A binder for this site on caffeine-induced death protein 2 from Agaricomycetes faces a mixed chemical problem: it must pair with an exposed strand edge and cover helices where nonpolar side chains lie among charged ones.

Target sequence: MPPKSPVLGSLAVQAPSLTPQIVHVSPSTCHNLSLFKELMKEYRRLDDTITMRLNRTNAQFRDRDRLGTGGKGSVQDQTCMYIWKELVENWKRRTDVIEYCVGVVDQSMEQKRQALGEKVGDPVEQRKIQGDLFADEVKRNQVHNELSVEKIVRQRSLDAFSSRCRYFEPPLTDAEARKWWDEAHSRS

The starting minibinder has 64 residues: NSSSKRKLVITITPRTPEYLKELLKNKIPGISEEDIEEIAEILSGDGEEDYTIDSKFEEEEEEE

All structures and effects described here come from a structural model and remain unverified by experiment. Mutations always refer to the binder.

## Design 1: D54S

D54S leaves predicted affinity about the same. Asp54, in the binder's second strand, packs against target Arg93 and forms a salt bridge with it, whereas serine only grazes it. The ion pair therefore seems to contribute little. The starting design remains the running best.

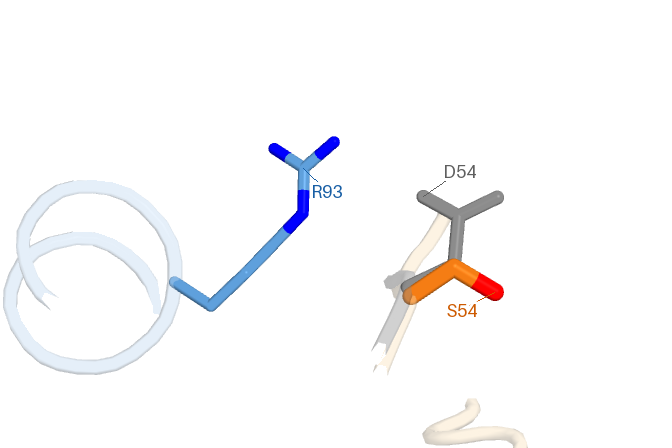
D54S beside target Arg93, with the old side chain gray, the new one orange and target residues blue. Each close-up shows one of several predicted models, with close polar atoms joined by dashes; the description keeps to bonds found in a majority of the models.

## Design 2: D35N

D35N is expected to help. In the binder's second helix, Asp35 makes only marginal contact with target Ser74, Val75 and Gln78, while asparagine hydrogen-bonds to Ser74 and Gln78. A neutral amide that both donates and accepts hydrogen bonds probably suits these uncharged partners better. Although binder Glu41 loses its salt bridge to target Arg64, this becomes the running best.

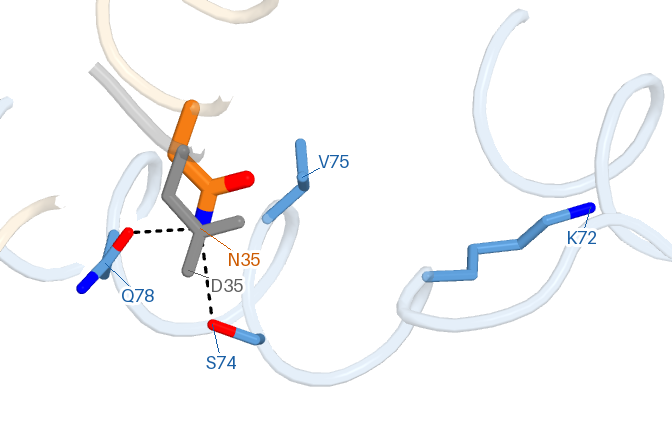
D35N with target Lys72, Ser74, Val75 and Gln78.

## Design 3: S3Y

With S3Y, predicted affinity barely moves. Neither serine nor tyrosine keeps steady contact with the target from this N-terminal loop, so the ring apparently has nothing to bury against. Ser3 stays.

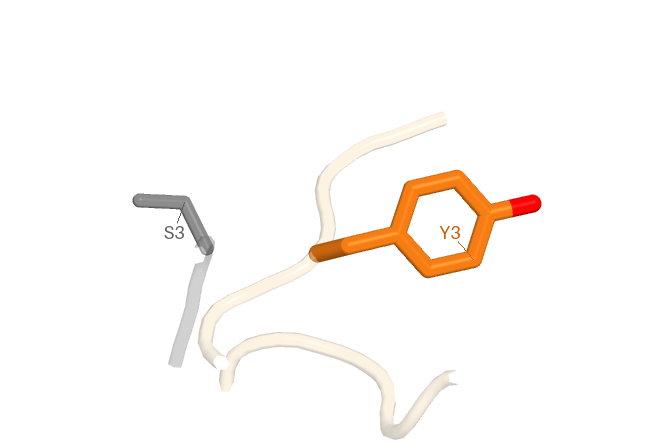
S3Y, with no target residue close enough to draw.

## Design 4: S44A

S44A is expected to make little difference. Ser44, in the loop after the binder's second helix, has no persistent target contact, and alanine merely brushes target Arg53. The hydroxyl appears dispensable, but the mutation is not kept.

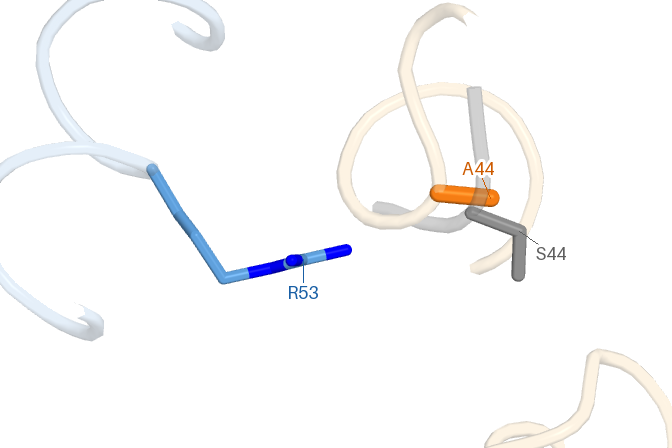
S44A near target Arg53.

## Design 5: I31S/E49D

Predicted affinity decreases with I31S/E49D. Binder loop residue Ile31 packs on target Gln78, and serine replaces that packing with a hydrogen bond. In another loop, Glu49 has no steady contact, while aspartate skims target Val13 and Arg53. Binder Leu23 also loses target Tyr82, and binder Ile28 loses target Met81 and Lys85. Loosened nonpolar packing is a plausible cause, though neither mutation is tested alone. Both are dropped.

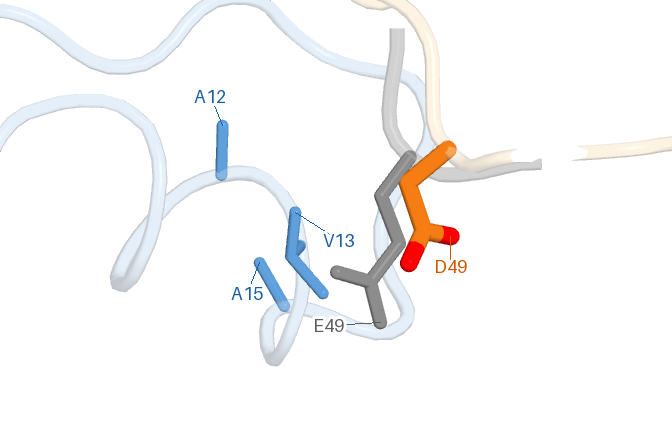
E49D near target Ala12, Val13 and Ala15.

## Design 6: I10L

I10L increases predicted affinity. In the binder's first strand, both residues pair through the backbone with target Val23 and pack on Val25, so their own contacts do not explain the gain. Leucine's different branching may seat the binder better: its Thr11 now packs on target Ile22, and its Leu43 gains a backbone hydrogen bond to target Arg53. Leu10 joins Asn35 in the running best.

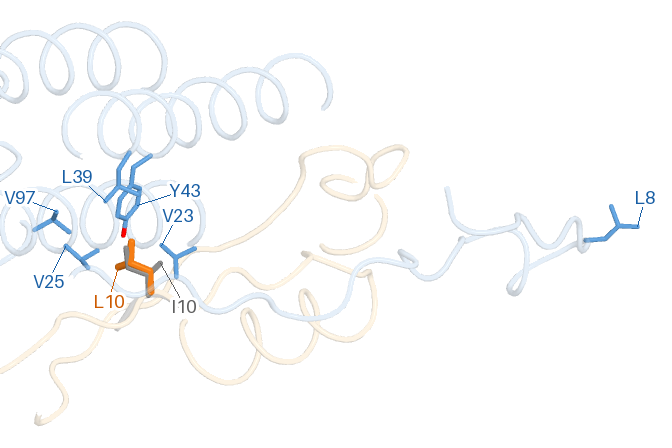
I10L among target Leu8, Val23, Val25, Leu39, Tyr43 and Val97.

## Design 7: L10Y

L10Y is expected to hurt. Tyrosine keeps the backbone pairing and extends the packing from target Val25 to Val23, Tyr43 and Val97. However, binder Thr11 loses target Ile22, and binder Asn35 loses its bond to target Ser74. The bulky, polar-tipped ring may fit this largely nonpolar pocket poorly despite touching more of it. Leu10 is retained.

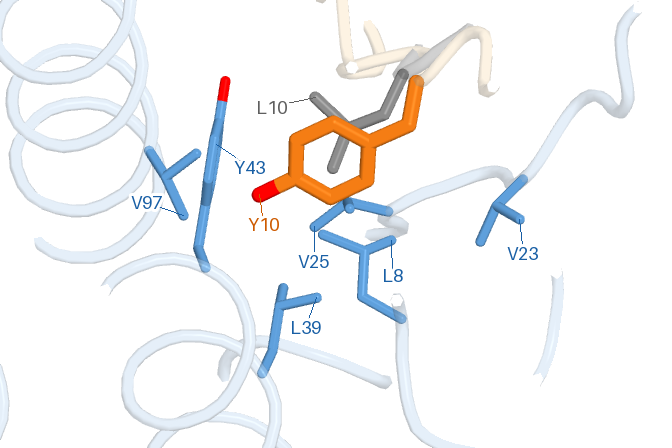
L10Y among target Leu8, Val23, Val25, Leu39, Tyr43 and Val97.

## Design 8: L8E

Predicted affinity decreases sharply with L8E. Leu8, in the binder's first strand, pairs with the backbone of target Val25 and packs on Val97 and Tyr100. Glutamate preserves the pairing and lies against the two valines, but loses Tyr100. Stripping water from a carboxylate on this hydrophobic patch is probably costly. The mutation is discarded.

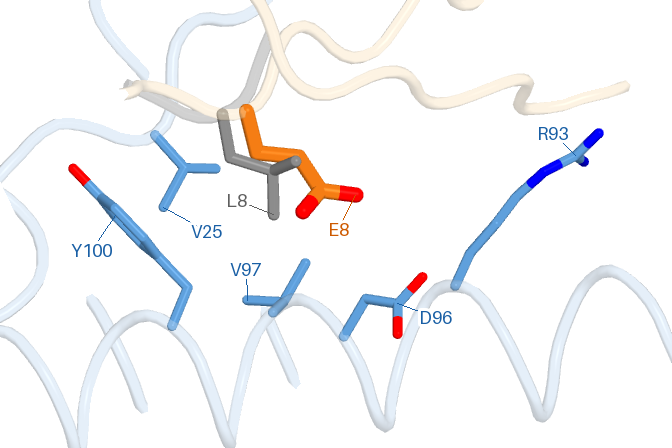
L8E with target Val25, Arg93, Asp96, Val97 and Tyr100.

## Design 9: E49N/E60F

E49N/E60F has no clear effect on predicted affinity. Glutamate and asparagine at binder position 49 both only graze target Thr49. In the binder's tail, Glu60 lightly touches target Ser26 and Pro27, and phenylalanine packs on Pro27. That contact may be too peripheral to matter, and neither mutation is kept.

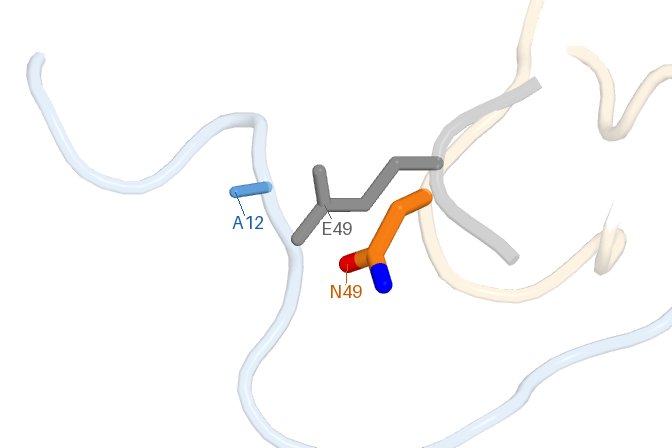
E49N near target Ala12.

## Design 10: L8I/I12L

Together, L8I/I12L are expected to help. Binder Ile8 retains leucine's pairing with target Val25 and its packing on Val97 and Tyr100. Further along the strand, binder Leu12 keeps isoleucine's backbone bond to target Gln21 and adds packing on target Leu8 and Val23. Binder Leu10 also gains target Val23. Tighter nonpolar packing along the strand could explain the gain, but it cannot be assigned to either mutation. Both enter the running best.

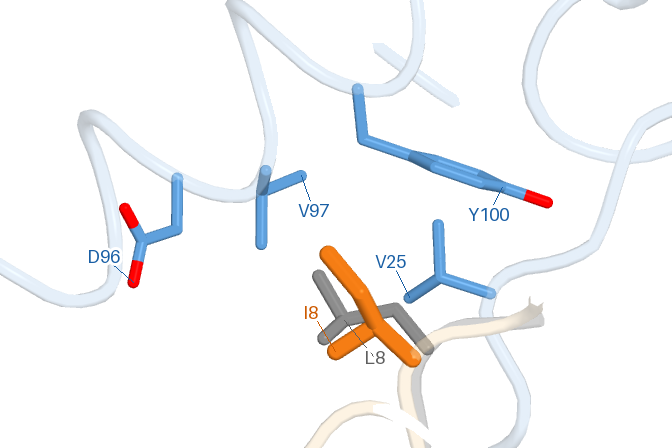
L8I with target Val25, Asp96, Val97 and Tyr100.

## Design 11: I8T/L12I

I8T/L12I causes a large decrease in predicted affinity. Both backbone pairings survive, but binder Thr8 loses the packing on target Val97 and Tyr100, and binder Ile12 keeps target Leu8 while losing Val23. Earlier running bests tolerate Ile12, which casts suspicion on the small, polar threonine, although this design does not isolate it. Ile8 and Leu12 remain.

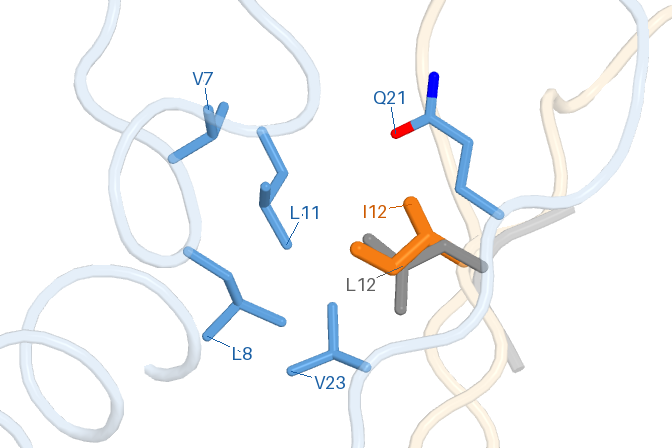
L12I with target Val7, Leu8, Leu11, Gln21 and Val23.

## Design 12: L10T/L43Q

L10T/L43Q is expected to hurt substantially. Binder Thr10 keeps target Val23 and gains packing and a hydrogen bond with Tyr43, but loses Val25. In the binder's second helix, Leu43 packs on target Arg53, Tyr82 and Ile83. Glutamine packs only on Ile83, while hydrogen-bonding to Arg53 and Thr57. The new polar contacts seem not to repay the lost hydrophobic burial, though each mutation's share is unknown. Both leucines stay.

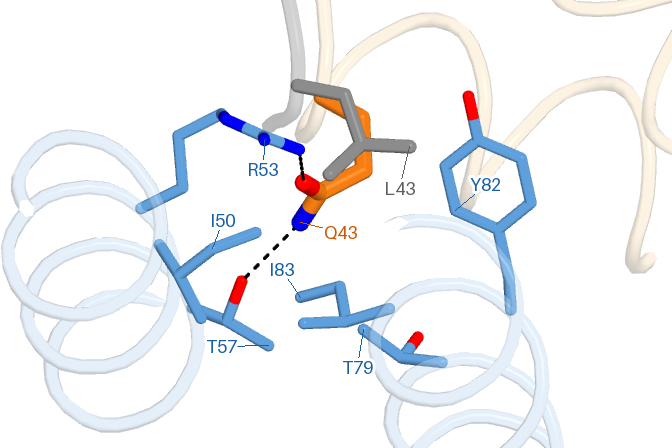
L43Q among target Ile50, Arg53, Thr57, Thr79, Tyr82 and Ile83.

## Design 13: K7R

Predicted affinity holds roughly steady with K7R. Lys7, in the binder's first strand, hydrogen-bonds to target His24, whereas arginine packs against it. Either long, basic side chain appears adequate, and the running best keeps lysine.

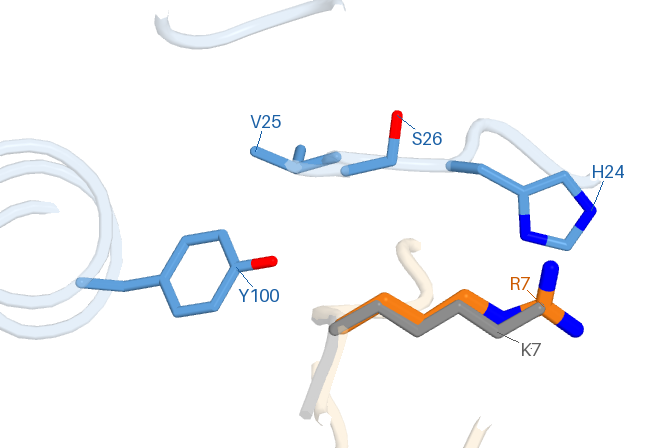
K7R with target His24, Val25, Ser26 and Tyr100.

## Design 14: K27Y/E60I

K27Y/E60I is expected to be about neutral. In the binder's first helix, tyrosine packs on target Tyr82 and Lys85, which Lys27 only brushes, but neighboring Ile28 loses its contact with Lys85. Binder Ile60 packs on target Pro27, firming up glutamate's light touch, and the binder's N-terminus gains contacts with target Gly103, Val104 and Gln107. These additions seem to offer little net benefit and are not carried forward.

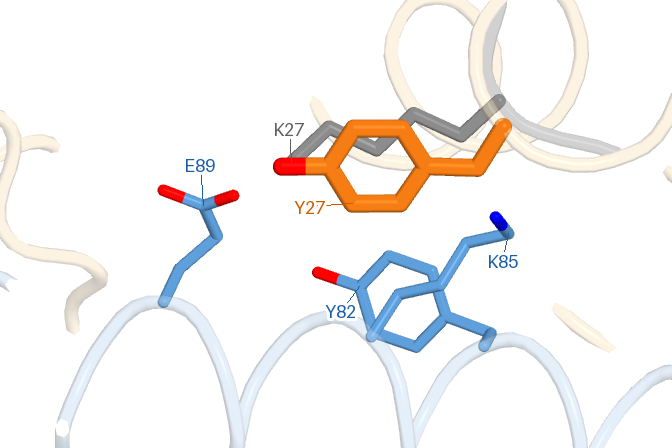
K27Y with target Tyr82, Lys85 and Glu89.

## Design 15: N1D

N1D leaves predicted affinity essentially unchanged. Neither residue at the binder's N-terminus holds a contact with the target, so the added charge presumably stays in solvent. Asn1 is retained.

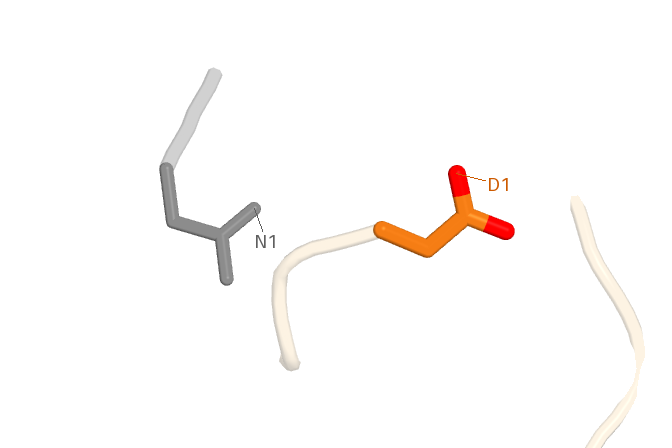
N1D, with the old binder laid onto the new pose and no target residue close enough to draw.

## Design 16: I28L/E38I

For I28L/E38I, predicted affinity is again similar. Binder loop residue Ile28 packs on target Gln78, Met81, Tyr82 and Lys85, and leucine keeps all but Tyr82. In the binder's second helix, Glu38 and isoleucine both pack on target Val75. The paired swap appears to preserve enough packing without adding any, and it is not adopted.

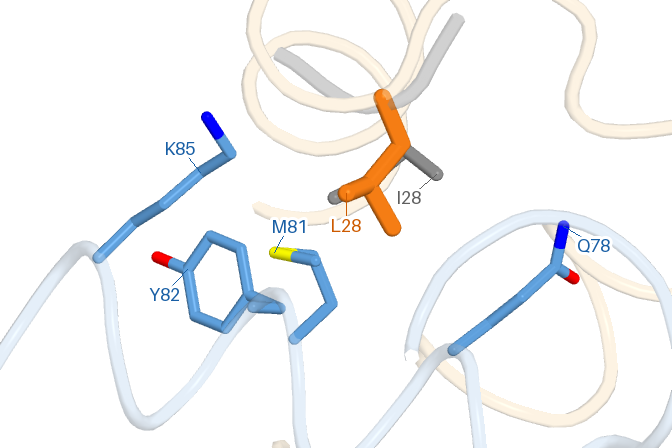
I28L with target Gln78, Met81, Tyr82 and Lys85.

## What the predictions favor

The best design overall is design 10, which carries L8I/I10L/I12L/D35N. Its modelled interface is confident, and its predicted affinity is far higher than that of the starting design.

Final sequence: NSSSKRKIVLTLTPRTPEYLKELLKNKIPGISEENIEEIAEILSGDGEEDYTIDSKFEEEEEEE

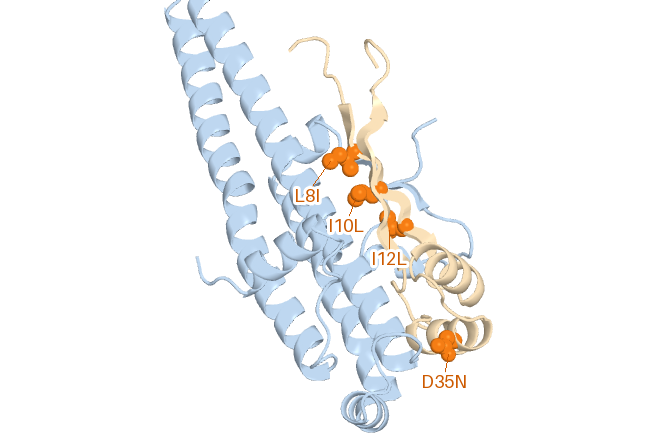
The final complex, with the target pale blue, the binder pale orange and side chains that differ from the start as orange spheres.

The predictions favor a binder strand that pairs with target Gln21, Val23 and Val25 and presents medium-sized aliphatic side chains. Binder position 8 suits isoleucine or leucine against target Val97 and Tyr100. Position 10 prefers leucine against target Val23 and Val25, and the best design also has leucine at position 12, against target Leu8 and Val23.

On the helical face, the favored binder covers target Tyr82 and its neighbors with Leu23, Leu24, Ile28, Ile31, Ile39 and Leu43. At binder position 35, a neutral amide is preferred to a carboxylate near target Gln78.

The predictions argue against a charge at binder position 8 and tyrosine at position 10. Polar replacements at positions 8, 10, 31 and 43 are also suspect, even when they add hydrogen bonds, although the evidence for threonine, serine and glutamine comes only from paired mutations. Changes at the binder's termini, and its salt bridge to target Arg93, are expected to matter little.